A minibinder against a plasmid stabilization system protein

The surface covered by the binder on this plasmid stabilization system protein was mostly helical: a patch of leucines and aromatic rings, bordered by charged side chains and loops.

The target sequence was: MSDRPLFIRPEAKQDLGEARAWYDQQQEGLGSEFLAKVYERFEEIEQSPQHYAAGYHGVRAANVDRFPYIVRFAEINSRIEVIAVHHGSRNPSEWRRRAGN

The starting binder, 82 residues long, was: QEIPRYSPEELRRMSPEEKEALREQYRPLGREFARLFMAGNIEIGEYREAIGAAARQIVEAMRTQPELFPSPDAAYRRSLAQ

Structures and changes in binding all came from computation, and nothing was measured at the bench. Each design made two edits to the template, meaning the best binder so far, so edited residues always belong to the binder.

1. Phe33 to Ala came with Gly40 to Gln. The ring had rested on target Leu35 and Ala36, and the glycine backbone had hydrogen-bonded to target Lys13. The design came out far behind in the prediction. It could not be placed reliably, perhaps because alanine left a hydrophobic gap.

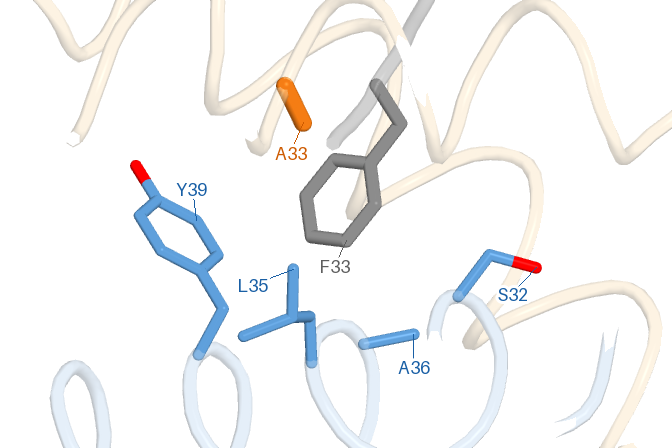
Binder Phe33 to Ala (old side chain gray, new orange), with target Ser32, Leu35, Ala36 and Tyr39 in blue. Only one of the repeated predictions is pictured each time, with dashes for its possible hydrogen bonds; the text goes by what most predictions agree on, which may be fewer bonds.

2. Met38 to Arg was paired with Arg56 to Ile. Methionine had lain against target Lys13, Leu16 and Leu35, while Arg56 had formed a salt bridge with target Glu43. The predicted effect was strongly negative, and the binding mode became uncertain. Burying a charge among leucines or losing the bridge could have been responsible.

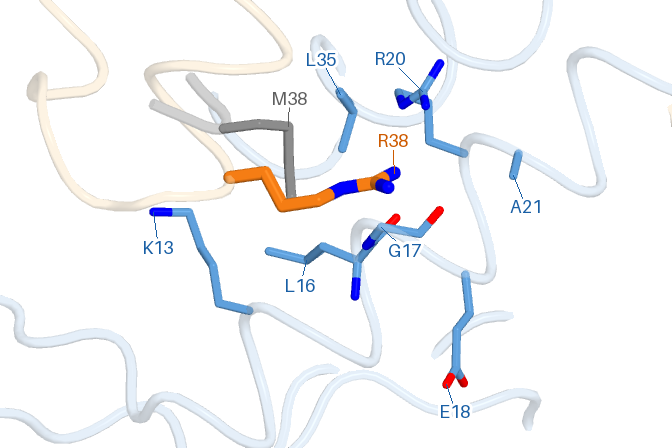
Met38 to Arg, overlaid on the template's pose near target Lys13, Leu16 and Leu35.

3. Next came Arg27 to Leu and Val59 to Ile. Arginine had made a salt bridge with target Glu28, and valine had contacted target Ala36 and Glu40. The pair was expected to reduce affinity greatly. No dependable complex emerged, possibly reflecting the lost charge pair.

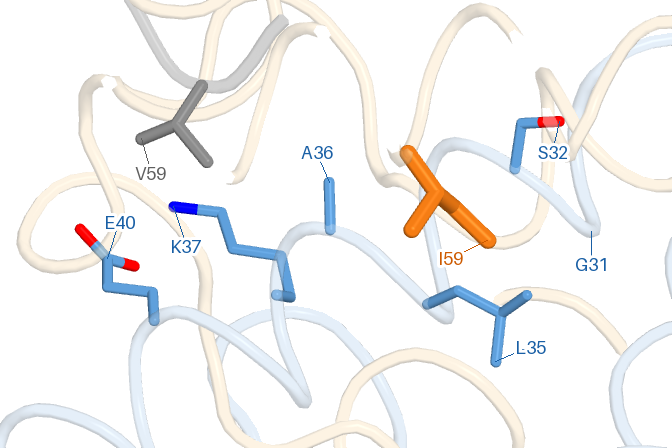
Val59 to Ile, overlaid on the template's pose near target Ala36, Lys37 and Glu40.

4. Arg23 to Gln accompanied Ile51 to Met. Arginine had only grazed target Gln27, Glu28 and Glu33, whereas isoleucine had pressed against target Tyr39. In the prediction, this design fell far behind. Its placement was unclear; flexible methionine may have supported the tyrosine less well.

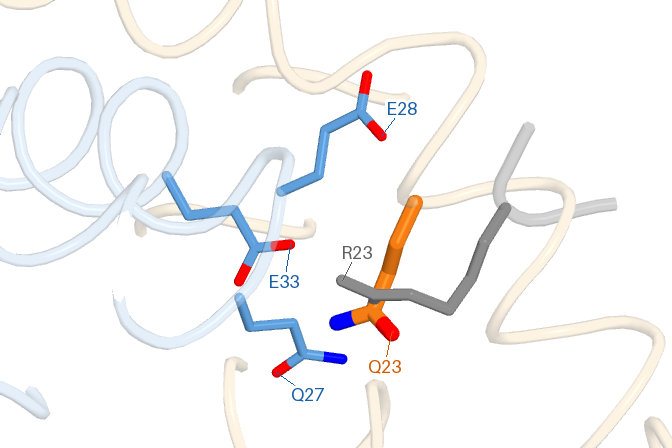
Arg23 to Gln, overlaid on the template's pose near target Gln27, Glu28 and Glu33.

5. Phe33 to Leu and Ala34 to Met changed neighbors in the binder's second helix. The ring had covered target Leu35 and Ala36, and alanine had brushed target Arg20, Ser32 and Leu35. A large negative effect was predicted, with no trustworthy arrangement. Shrinking one side chain while enlarging the next plausibly spoiled a close fit.

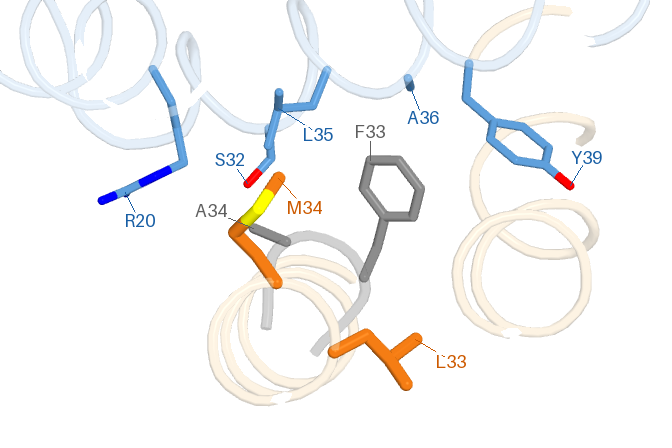
Phe33 to Leu and Ala34 to Met, overlaid near target Arg20, Ser32, Leu35 and Ala36.

6. Arg23 to Lys joined Ile44 to Val. Arginine had skimmed target Gln27, Glu28 and Glu33. Isoleucine had contacted target Leu6, Tyr39 and Phe42, sharing a backbone hydrogen bond with the leucine. The design came out level in the prediction, and the template stayed. Lysine grazed target Gln27 and valine had no lasting partner, but new contacts, binder Met38 with target Gly17 and binder Ile42 with target Ile8, may have compensated.

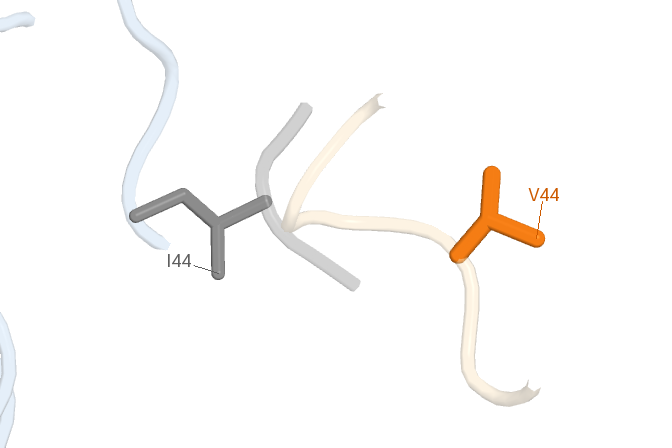
Ile44 to Val, with the old binder overlaid on the new pose and no target residue near enough to draw.

7. Glu43 to Asp and Phe69 to Leu shortened two loop residues. Glutamate had paired with target Arg79; phenylalanine had met target Glu33 and hydrogen-bonded through its backbone to target Arg66. Affinity was expected to drop sharply. The complex was poorly defined, perhaps because the shorter side chains missed their partners.

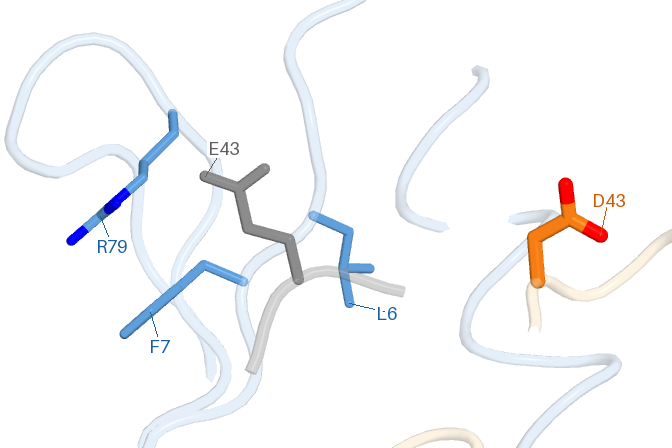
Glu43 to Asp, overlaid on the template's pose near target Leu6, Phe7 and Arg79.

8. Arg27 to Glu reversed the charge facing target Glu28, while Leu80 to Ser changed a residue with no regular partner. This design finished far behind in the prediction. It found no convincing position, and repulsion between the two glutamates was a likely cause.

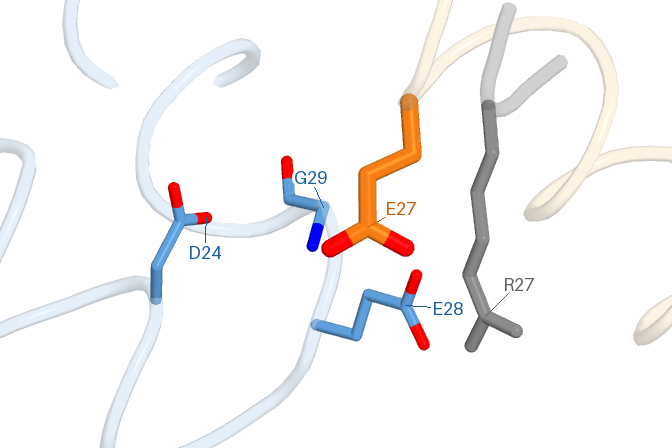
Arg27 to Glu, overlaid on the template's pose near target Asp24, Glu28 and Gly29.

9. Gly40 to Asp came with Val59 to Ile. The glycine backbone had bonded to target Lys13, and valine had sat against target Ala36 and Glu40. The predicted effect was positive, and this became the template. Aspartate only brushed the lysine, while isoleucine kept both of valine's partners. Fuller packing or charge attraction may have helped. In hindsight, suspicion in designs 1 and 3 shifted toward the edits at binder Phe33 and Arg27.

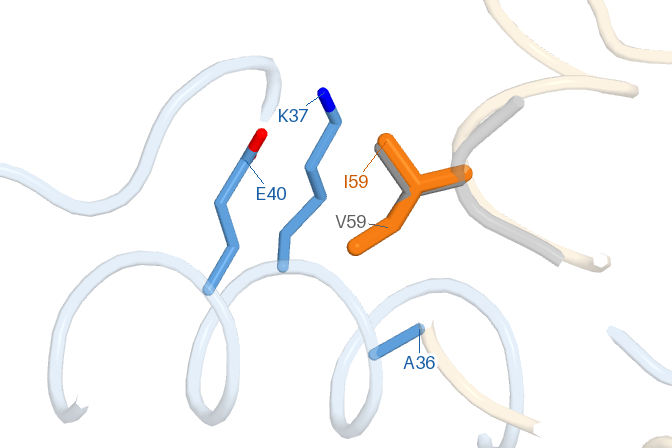
Val59 to Ile, beside target Ala36, Lys37 and Glu40.

10. Phe33 to Tyr was combined with Phe69 to Met. The first ring had contacted target Leu35, Ala36 and Tyr39; the second residue had engaged target Glu33 and Arg66. The prediction put this design far behind, without a reliable binding mode. A buried hydroxyl or the loss of the loop's ring could have explained it.

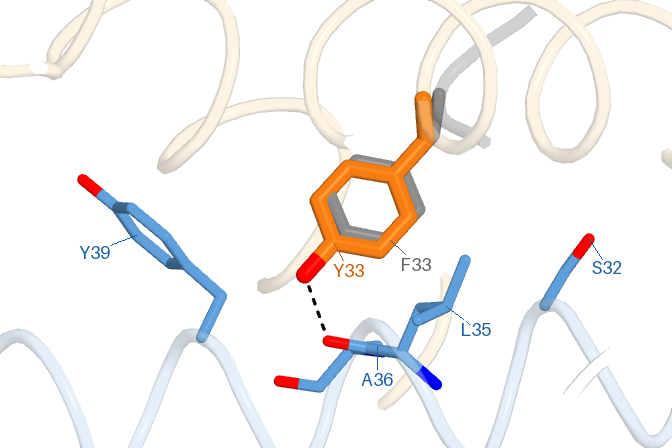
Phe33 to Tyr, beside target Ser32, Leu35, Ala36 and Tyr39.

11. Ala34 to Val and Phe69 to Trp both added bulk. Alanine had lightly touched target Arg20, Ser32 and Leu35, and phenylalanine had engaged target Glu33 and Arg66. The edits were expected to reduce affinity. Valine pressed on all three neighbors and tryptophan kept only target Glu33. Elsewhere, the binder gained a hydrogen bond to target Gln26 but lost links to target Glu28, Ser32 and Arg66, suggesting that bulk disturbed its seating.

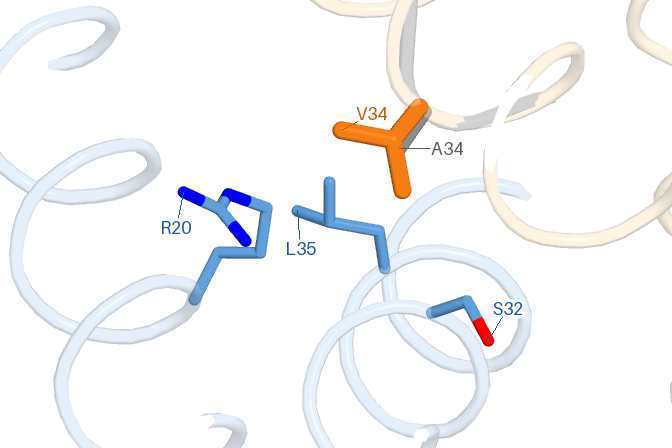
Ala34 to Val, beside target Arg20, Ser32 and Leu35.

12. Ile59 to Pro went with Pro72 to Ile. The original isoleucine had rested on target Ala36 and Glu40, and the original proline on target Arg66 and Phe67. The predicted effect was large and negative. The binder shifted, with Pro59 retaining only target Ala36 and Ile72 meeting target Glu33 and Arg66. Proline, which lacks a backbone hydrogen-bond donor, probably distorted the binder's third helix.

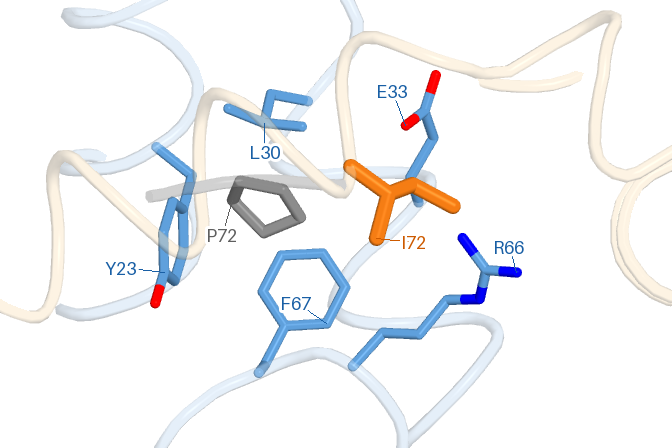
Pro72 to Ile, beside target Leu30, Glu33, Arg66 and Phe67.

13. Pro28 to Glu and Asn41 to Asp added two acids. Proline had lacked a consistent partner, and asparagine had just reached target Lys13. The design came out ahead in the prediction and became the template. Neither acid held a target contact, though binder Pro70 settled against target Leu30 and Glu33. The contacts gave no direct explanation; removing proline may have relaxed the binder's second helix.

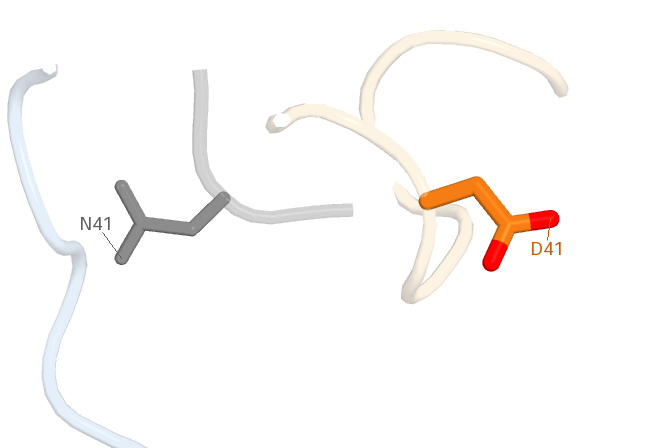
Asn41 to Asp, with the old binder overlaid on the new pose and no target residue near enough to draw.

14. Ile42 to Glu and Ser71 to Asn altered loop residues that had grazed the target, the first at Ile8 and the second at Gln27 and Leu30. Predicted affinity was essentially unchanged, and neither edit was kept. Glutamate contacted target Phe7 and Ile8 and bridged to target Lys13. Losing the salt bridge from binder Arg48 to target Glu46 may have offset these and other gains.

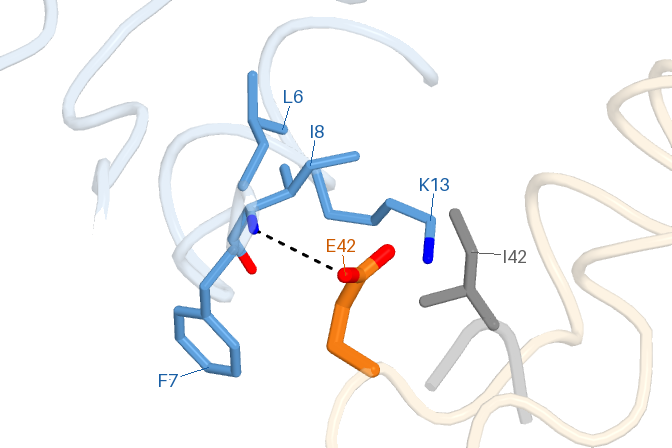
Ile42 to Glu, overlaid in the new pose near target Phe7, Ile8 and Lys13.

15. Arg48 to Phe came with Arg63 to Lys. Arg48 had hydrogen-bonded to target Tyr39 and bridged to target Glu46, while Arg63 had skimmed target Glu40. A negative effect was predicted. Lysine kept the light touch, but phenylalanine found no stable partner, pointing to the lost polar bonds as the likely cost.

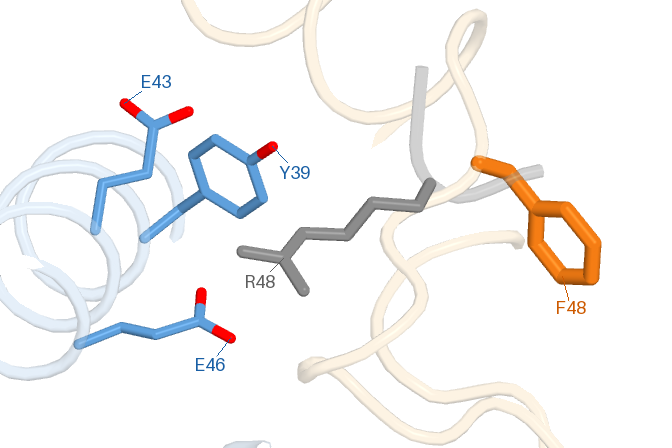
Arg48 to Phe, beside target Tyr39, Glu43 and Glu46.

16. Phe37 to Thr accompanied Pro72 to Trp. The ring had spanned target Leu16, Leu35, Tyr39 and Phe42, and proline had met target Arg66 and Phe67. This design came out behind in the prediction. Threonine retained only target Tyr39, and tryptophan only target Arg66. Uncovering the hydrophobic patch probably outweighed contacts gained elsewhere.

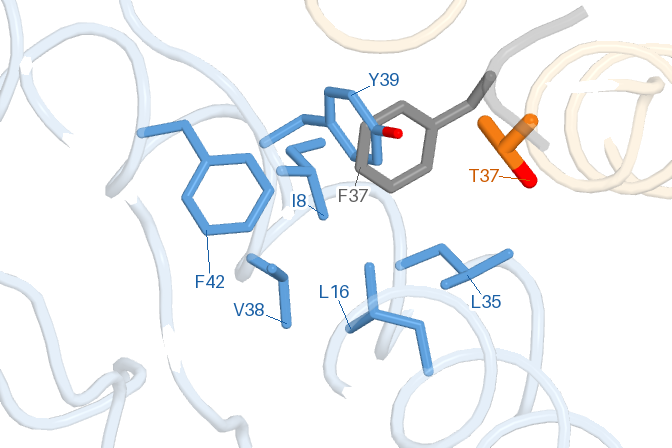
Phe37 to Thr, beside target Leu16, Leu35, Tyr39 and Phe42.

17. Pro70 to Arg and Pro72 to Gly replaced two prolines, the first lying against target Gln27, Leu30 and Glu33, the second against target Arg66 and Phe67. The predicted effect was neutral, so the template stood. Arginine had no persistent contact and glycine merely brushed target Gln27, suggesting that the prolines' packing was dispensable.

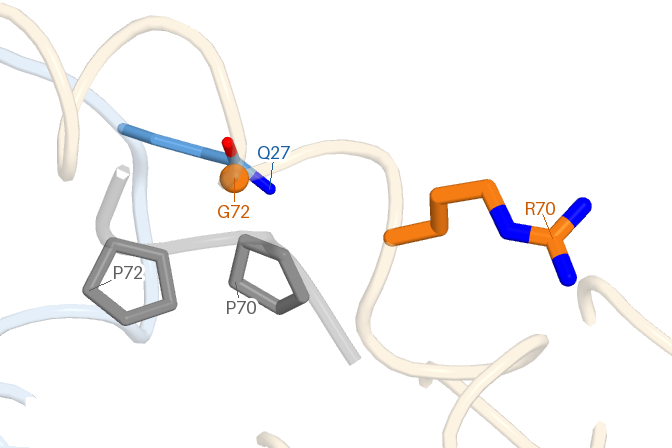
Pro70 to Arg and Pro72 to Gly, overlaid in the new pose near target Gln27.

The best overall was design 13, far ahead of the start in the prediction. It carried Pro28 to Glu, Gly40 to Asp, Asn41 to Asp and Val59 to Ile.

Its sequence was: QEIPRYSPEELRRMSPEEKEALREQYRELGREFARLFMADDIEIGEYREAIGAAARQIIEAMRTQPELFPSPDAAYRRSLAQ

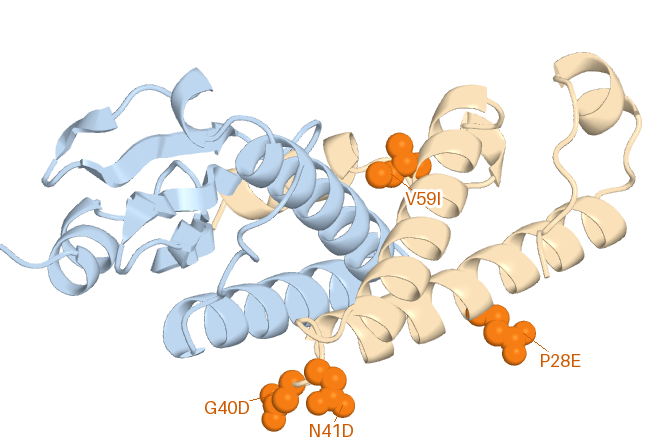
The final complex, with the target pale blue, the binder pale orange and the changed side chains as orange spheres.

What did this target want? Because edits came in pairs, lessons about single positions remained inferences. The predictions favored a hydrophobic center, with binder Phe33, Phe37 and Met38 over target Leu16, Leu35 and Tyr39, and branched binder Ile51 and Ile59 against target Tyr39 and Ala36. At the rim, they favored binder Arg27 facing target Glu28, binder Arg48 facing target Glu46, and binder Phe69 beside target Glu33. Acids were welcome at binder positions 28, 40 and 41, despite making little contact.

On the binder, the predictions argued against replacing those phenylalanines, enlarging Ala34, putting a charge at Met38, removing those arginines or placing proline inside a contacting helix. New contacts alone did not ensure higher predicted affinity when existing ones were lost in exchange.